The binder covers a patch of strands and loops on 5-hydroxyisourate hydrolase from Pteriomorphia, where leucine, isoleucine and tyrosine side chains lie among histidines, arginines and the end of the target chain. All structures and binding effects described here are computed rather than measured.

Target sequence: MRNMHLTYMVITILISQTTCFLVWPFNGLNLTPTPQPEITMSGGNVVPPLTTHVLDTARGIPGGGINMVLMIQTSNGEFREIERGTTTTDGRGGFLSSSSLQAGAVYKLFFDTDCYFKNIGVKGFYPYVEVVFRIEDPSQHYHVPLLLSPYGYSTYRGS

Starting minibinder, 67 residues: SVDAFLRLNDAQAERAISAYQRRAEADRGEDRDFLLALTAEARKILRASGNREGIRLLLQEAQDILQ

Backbone model:
Amino acid sequence: MRNMHLTYMVITILISQTTCFLVWPFNGLNLTPTPQPEITMSGGNVVPPLTTHVLDTARGIPGGGINMVLMIQTSNGEFREIERGTTTTDGRGGFLSSSSLQAGAVYKLFFDTDCYFKNIGVKGFYPYVEVVFRIEDPSQHYHVPLLLSPYGYSTYRGS
Amino acid sequence: SVDAFLRLNDAQAERAISAYQRRAEADRGEDRDFLLALTAEARKILRASGNREGIRLLLQEAQDILQ
């Protein structure tokens, strides 16, 4: 039976999209939106040196709206935040568009997958996913995808 | 196309995944391992749950890279 609750369902979906934030020390988080509209990158512009693509394999859709943090390892072995991002509706993200990868550096890409699954009403096993990798040749392009389901994930190096 | 995958029986689906695997094996670029992983994951899903939507997503990603 088609009913008159379609309006409520749409409102609920819109409200849930605003609840996914990384819970990190606020000094390290940029939660303040710039009021300017986001300028879309043209397909002819420089591709970011580091990209990702989240694929929600359980639902067969891209993993859109996933908050991420790119970090670099410092000399004491700790990781320092260098950039934040959110996957687009097609599950893609890019990093370091206006800077470069460092030769020999170790990076960590953090994915707030728990918030993603909570927003769709699914209980996931992992409270987050982190992928740690080393860049030997900073002149190459690196693609670090995440194949994601509630109780499993895998990642690979692509280009 | 990849959307037609949703209607294939298991034997046809295995053959479609194998076709993508052969294209991945022939790839000479840095995406070869990722392409192989996409097809391997698709085959695992087919043999476990048979979740056609998840398989279609993986094969669509492979197709996007190969074209």

The binder's third helix meets target Pro145, Leu147 and Tyr156, and the preceding loop reaches the target's terminal Ser159. Its fourth helix covers the target stretch from His53 to Ile61. Each round makes substitutions in the reference, the best binder so far, and is compared with it.

## Round 1: position 37

Relative to the reference, alanine 37 to leucine is predicted to bind worse. Ala37, in helix 3, rests against target Tyr156. The variant cannot be placed reliably, so its contacts offer no explanation, and alanine stays.

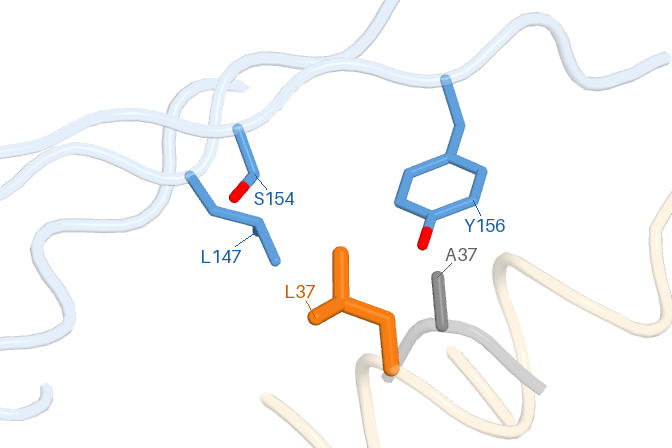
Alanine 37 to leucine, with the old side chain gray, the new one orange, and target Leu147, Ser154 and Tyr156 blue. These views use one predicted model apiece and draw its polar contacts as dashes; some don't hold up in repeat predictions, and the text doesn't count them.

## Round 2: positions 37 and 61

For alanine 37 to threonine with glutamate 61 to tyrosine, the computed verdict is much weaker binding. Glu61, in helix 4, hydrogen-bonds to target His53, lies against Leu55 and forms a salt bridge with Arg92. Losing its charge may hurt, but the variant's placement is uncertain and threonine could contribute. Neither is kept.

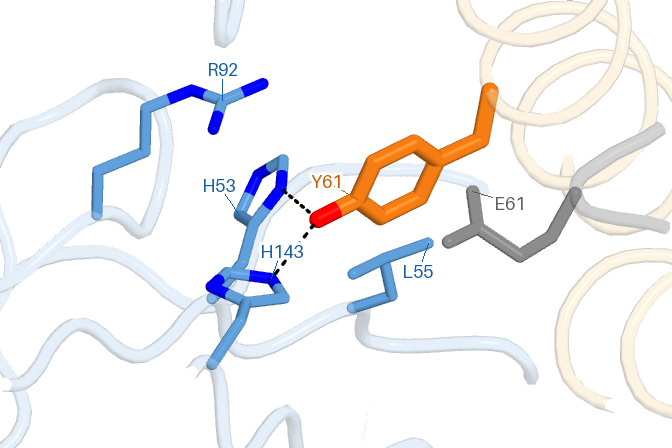
Glutamate 61 to tyrosine beside target His53, Leu55, Arg92 and His143.

## Round 3: positions 30, 31 and 51

With glutamate 30 to threonine, aspartate 31 to tyrosine and asparagine 51 to tryptophan in place, predicted binding is far worse. The original loop residues all make polar contacts: Glu30 with target Arg157, Asp31 with Ser159, and Asn51 with the Ala58 backbone. The replacements plausibly disrupt these links, although no dependable pose emerges. All are discarded.

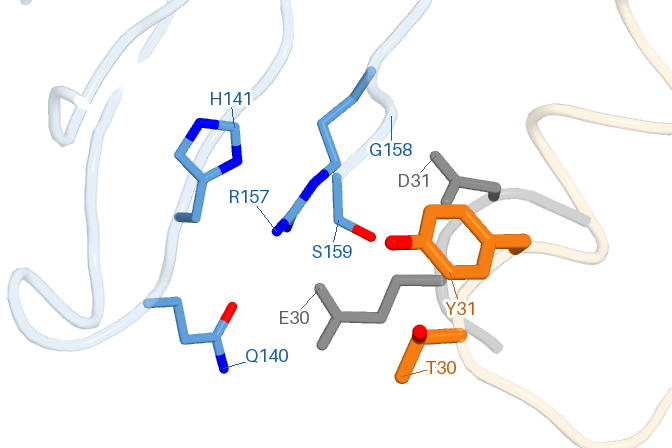
Aspartate 31 to tyrosine and glutamate 30 to threonine, overlaid on the earlier pose near target Arg157, Gly158 and Ser159.

## Round 4: position 53

Should glutamate 53 to arginine be adopted, the target is expected to be held much more tightly. Either side chain, on helix 4, only grazes target Arg59 and Gly60, while binder Phe34 gains contact with target Gly158. These contacts do not explain so large an effect from the charge reversal. Arg53 enters the reference.

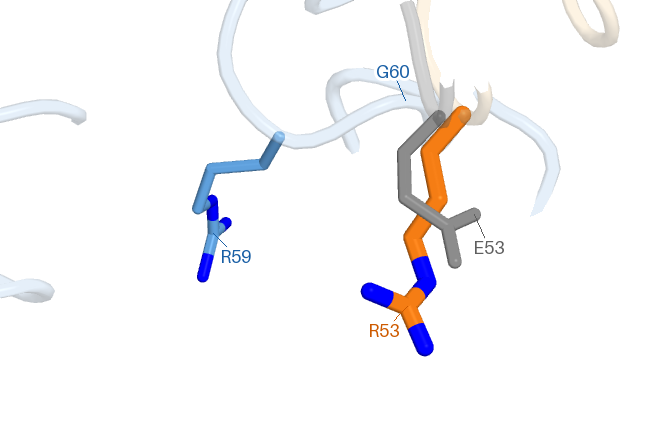
Glutamate 53 to arginine near target Arg59 and Gly60.

## Round 5: position 37

Against the reference, alanine 37 to glycine is predicted to bind better. Removing the methyl group leaves only a light contact with target Tyr156, and binder Ile45 now meets target Thr57. The helix may settle a little differently on the surface. Gly37 is carried forward.

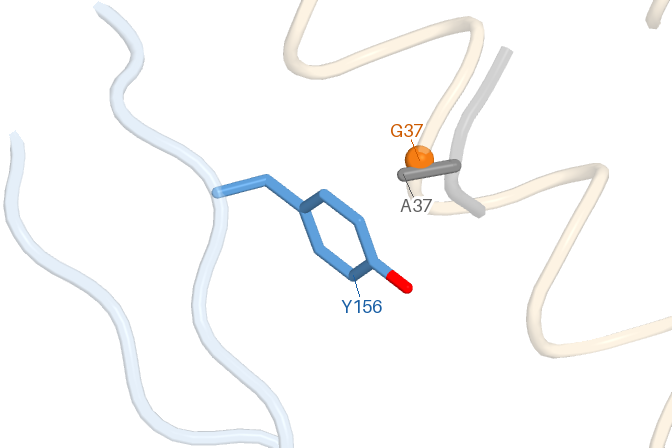
Alanine 37 to glycine beside target Tyr156.

## Round 6: positions 30, 31 and 57

For glutamate 30 to leucine, aspartate 31 to alanine and leucine 57 to phenylalanine, the modelled verdict is a large loss. Glu30 now only skims the target, but Asp31 hydrogen-bonds to target Ser159, and Leu57 fits against target Leu55, Gly60 and Ile61. Alanine removes a carboxylate and phenylalanine adds bulk; either could matter. The variant lacks a reliable pose and is dropped.

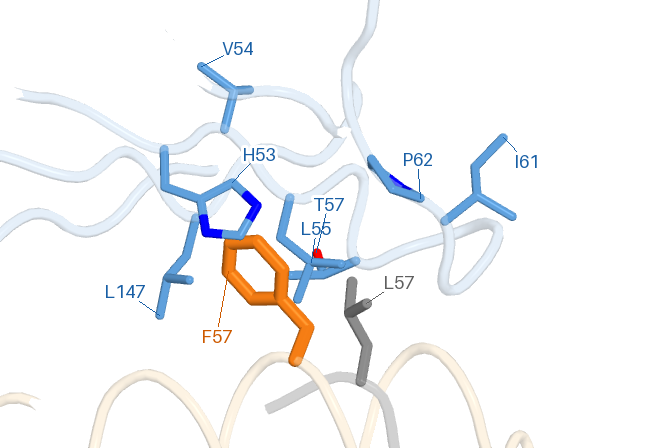
Leucine 57 to phenylalanine among target Leu55, Thr57, Ile61 and Pro62.

## Round 7: positions 38 and 57

With leucine 38 to tryptophan and leucine 57 to serine, the binder is expected to bind far worse. Leu38 contacts target Leu147, and Leu57 covers the nonpolar patch around target Ile61. Crowding at one site or lost hydrophobic packing at the other is plausible, but no trustworthy complex is obtained. Both leucines stay.

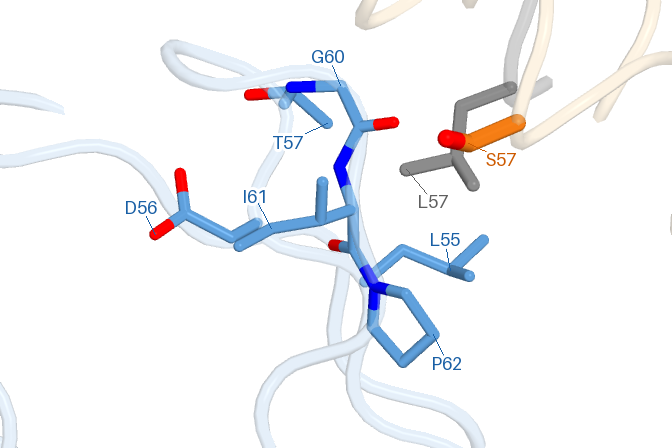
Leucine 57 to serine near target Leu55, Gly60 and Ile61.

## Round 8: positions 30 and 34

Adopting glutamate 30 to glycine and phenylalanine 34 to tyrosine is predicted to tighten the hold on the target. The Gly30 backbone hydrogen-bonds to target Ser159, while Tyr34 preserves the ring's packing against target His143, Pro145, Tyr156 and Gly158. The backbone of binder Gly37 also gains a hydrogen bond to Tyr156. Loop flexibility, the added hydroxyl or both may help, and the pair is retained.

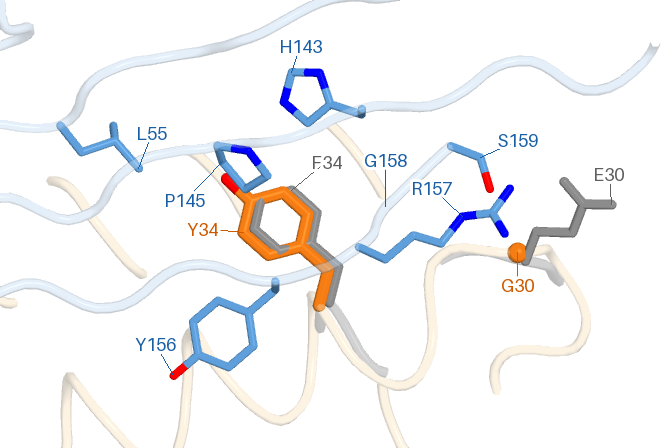
Phenylalanine 34 to tyrosine and glutamate 30 to glycine with target His143, Pro145, Tyr156 and Ser159.

## Round 9: positions 34 and 61

Relative to the reference, tyrosine 34 to leucine with glutamate 61 to glycine is computed to bind far worse. The pair removes both the ring lying on target Pro145 and Tyr156 and the carboxylate that engages target His53 and Arg92. Either loss could be responsible, and the binder's position is unresolved. The reference stands.

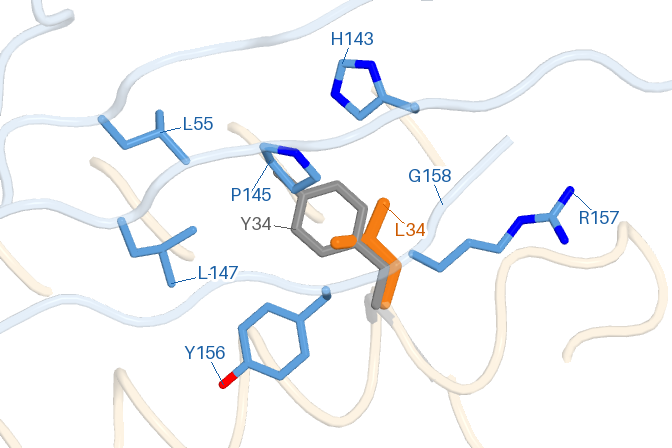
Tyrosine 34 to leucine, overlaid on the earlier pose beside target His143, Pro145 and Tyr156.

## Round 10: positions 30 and 58

For glycine 30 to proline and leucine 58 to lysine, the predicted verdict is sharply worsened binding. The binder takes a different pose, with Pro30 touching target His143 and Ser159 and sharing a backbone hydrogen bond with the latter. Leu58 had packed against target Thr57 and Leu147, whereas Lys58 finds no lasting partner, suggesting that charge suits this spot poorly. Neither substitution is kept.

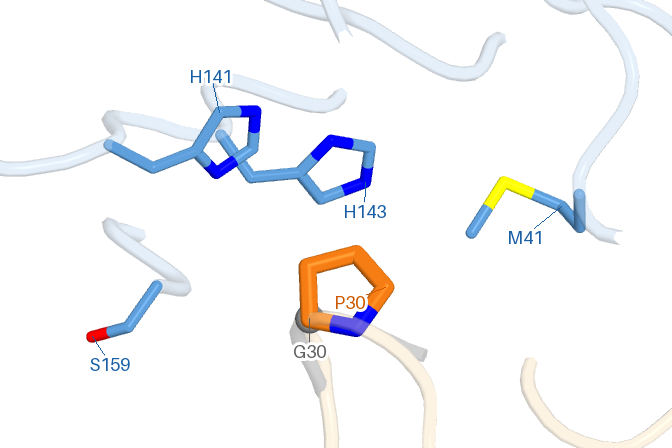
Glycine 30 to proline, with the old binder overlaid on the new pose, near target His141, His143 and Ser159.

## Round 11: positions 8 and 19

With leucine 8 to methionine and alanine 19 to arginine in place, modelled binding is about the same. These positions, in a loop and helix 2 respectively, make no persistent target contact before or after. The reference is unchanged.

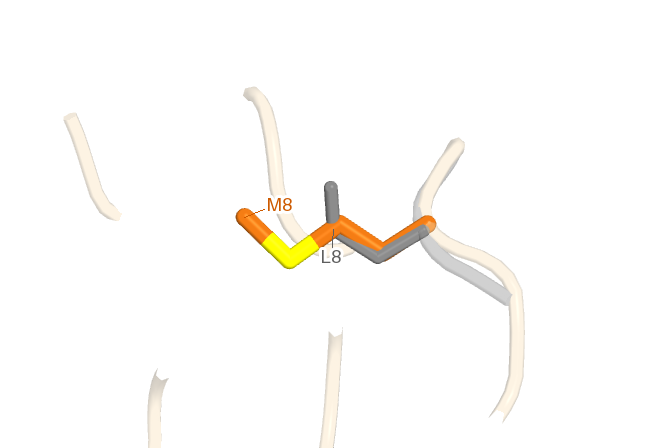
Leucine 8 to methionine, with no target residue near enough to draw.

## Round 12: positions 33 and 34

Should aspartate 33 to tyrosine and tyrosine 34 to methionine be adopted, a weaker hold is expected. Position 33 loses its faint contact with target Tyr156. Met34 reaches the same target residues as Tyr34, but the hydrogen bond from binder Gly37 to Tyr156 disappears. A flexible chain may support this region less well than a ring, though Tyr33 could also contribute. Both are set aside.

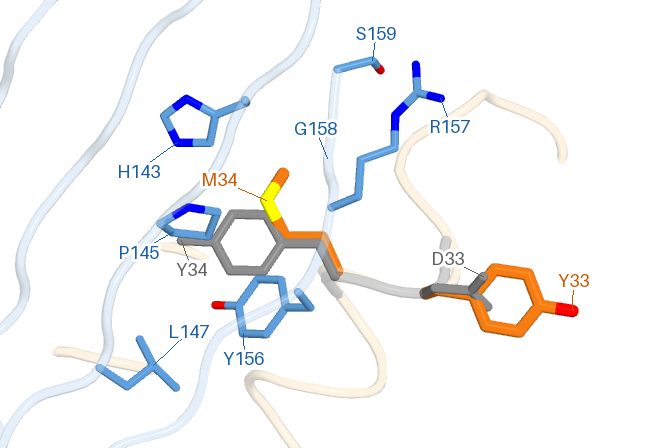
Tyrosine 34 to methionine and aspartate 33 to tyrosine near target His143, Pro145, Tyr156 and Gly158.

## Round 13: positions 5, 13 and 33

Compared with the reference, the combination of phenylalanine 5 to valine, alanine 13 to isoleucine and aspartate 33 to glutamate is predicted to bind better. Positions 5 and 13, in helices 1 and 2, stay off the interface, and Glu33 brushes target Tyr156 as aspartate did. The contacts leave the gain unexplained. All three are carried forward.

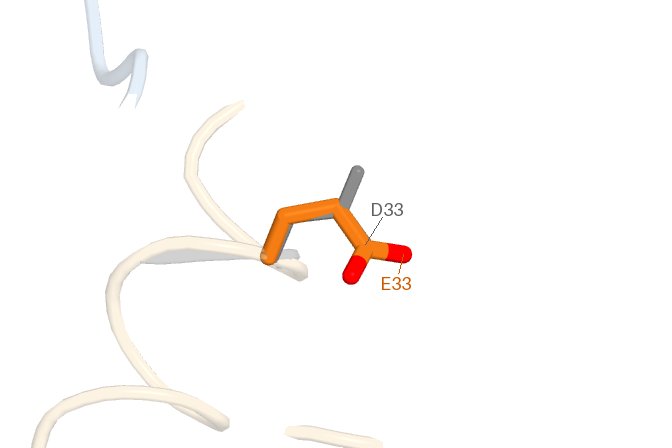
Aspartate 33 to glutamate, with no target residue within drawing range.

## Round 14: positions 30, 51 and 57

For glycine 30 to serine, asparagine 51 to tyrosine and leucine 57 to methionine, the computed verdict is much poorer binding. Ser30 still hydrogen-bonds to target Ser159. Tyr51 trades hydrogen bonds to the target backbone at Thr57 and Ala58 for one at Arg59, and leans on Ala58 and Arg59. Met57 adds target Asp56 and Thr57 to leucine's contacts, and binder Glu41 reaches target Tyr156. Broader contact may not offset the lost asparagine bonds, but no cause is isolated. The set is dropped.

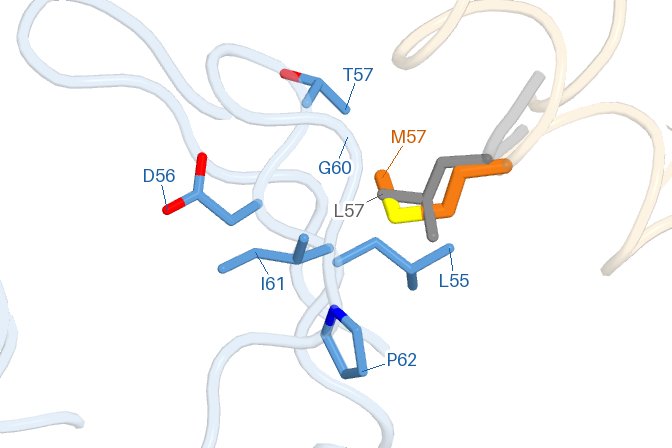
Leucine 57 to methionine among target Leu55, Asp56, Thr57, Gly60 and Ile61.

## Round 15: position 48

With alanine 48 to arginine, the binder is expected to bind about as well. Neither residue at this helix 3 position consistently reaches the target. Binder Gly30 loses its hydrogen bond to target Ser159 without evident cost. Alanine stays.

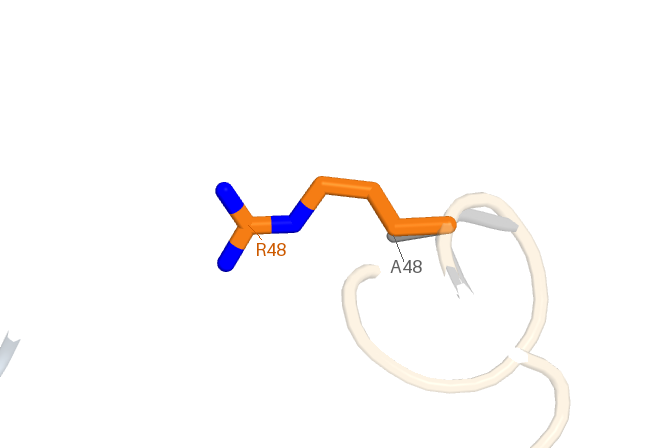
Alanine 48 to arginine, with no target residue close enough to show.

## Round 16: position 57

Adopting leucine 57 to valine is predicted to leave the target held about equally tightly. Valine loses target Leu55 but keeps Gly60 and Ile61, so a shorter aliphatic side chain appears sufficient. The reference retains leucine.

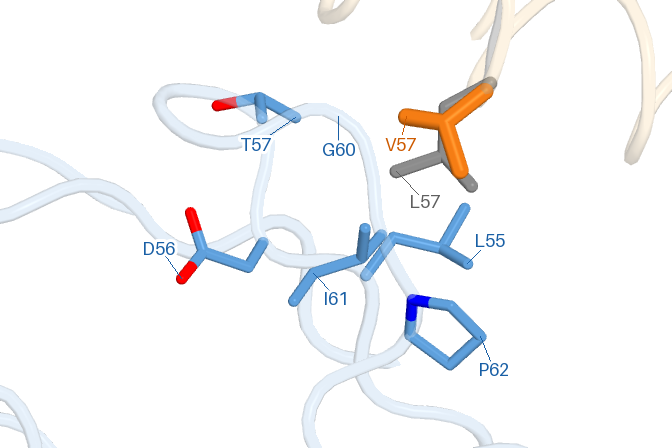
Leucine 57 to valine beside target Leu55, Gly60 and Ile61.

## Round 17: position 37

Relative to the reference, glycine 37 to tyrosine is predicted to bind about the same. In place of glycine's backbone hydrogen bond, tyrosine lies against target Leu147, Thr155 and Tyr156 and hydrogen-bonds to Ser154 and the Thr155 backbone. Binder Glu33 and Ile45 gain packing against target Tyr156 and Thr57, respectively. These additions bring no clear benefit, but tolerance of tyrosine suggests that size alone does not explain leucine's earlier result. Glycine stays.

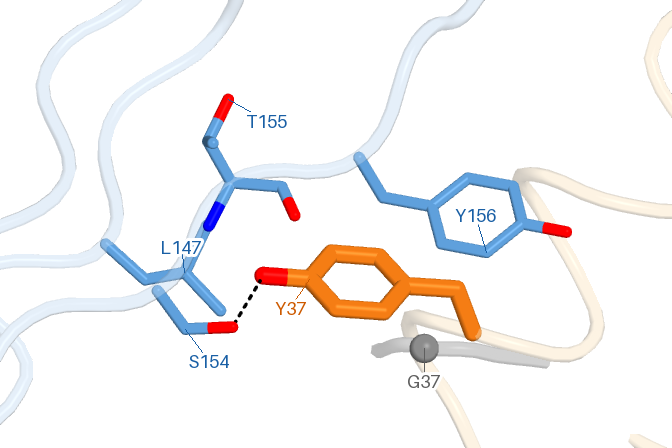
Glycine 37 to tyrosine with target Leu147, Ser154, Thr155 and Tyr156.

## Final design and target preferences

The best design comes from round 13 and is predicted to bind far better than the start. It carries Val5, Ile13, Gly30, Glu33, Tyr34, Gly37 and Arg53, and its interface is modelled with confidence.

Final sequence: SVDAVLRLNDAQIERAISAYQRRAEADRGGDREYLLGLTAEARKILRASGNRRGIRLLLQEAQDILQ

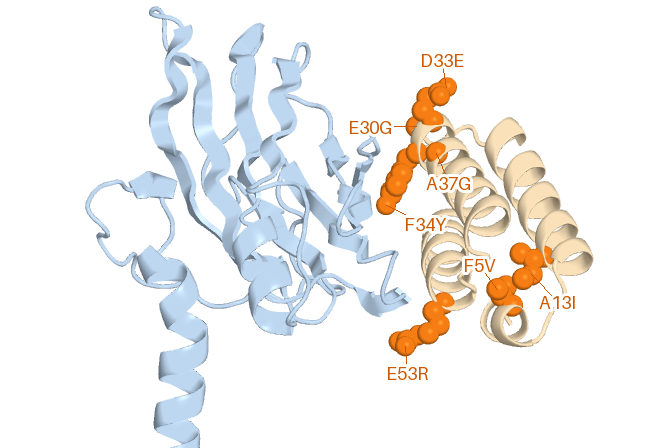
The final complex, with the target pale blue, the binder pale orange and side chains that differ from the start as orange spheres.

The predictions favor an aromatic residue at binder position 34, against target His143, Pro145 and Tyr156, and aliphatic side chains at 38, 57 and 58, over target Leu55, Ile61 and Leu147. Around this packing, favored designs keep Asp31 on target Ser159, Asn51 on the target backbone, and Glu61 on target His53 and Arg92. These preferences are inferred largely from combined substitutions, as is that for glycine at 30.

The clearest individual gains in predicted binding come from Arg53, which hydrogen-bonds to the target Arg59 backbone in the final model, and from Gly37. Tyrosine at 37 and valine at 57 are tolerated. The predictions disfavor leucine at 37 and combinations that remove the polar anchors, replace the ring at 34, or put polar or bulky aromatic side chains in place of the interface leucines.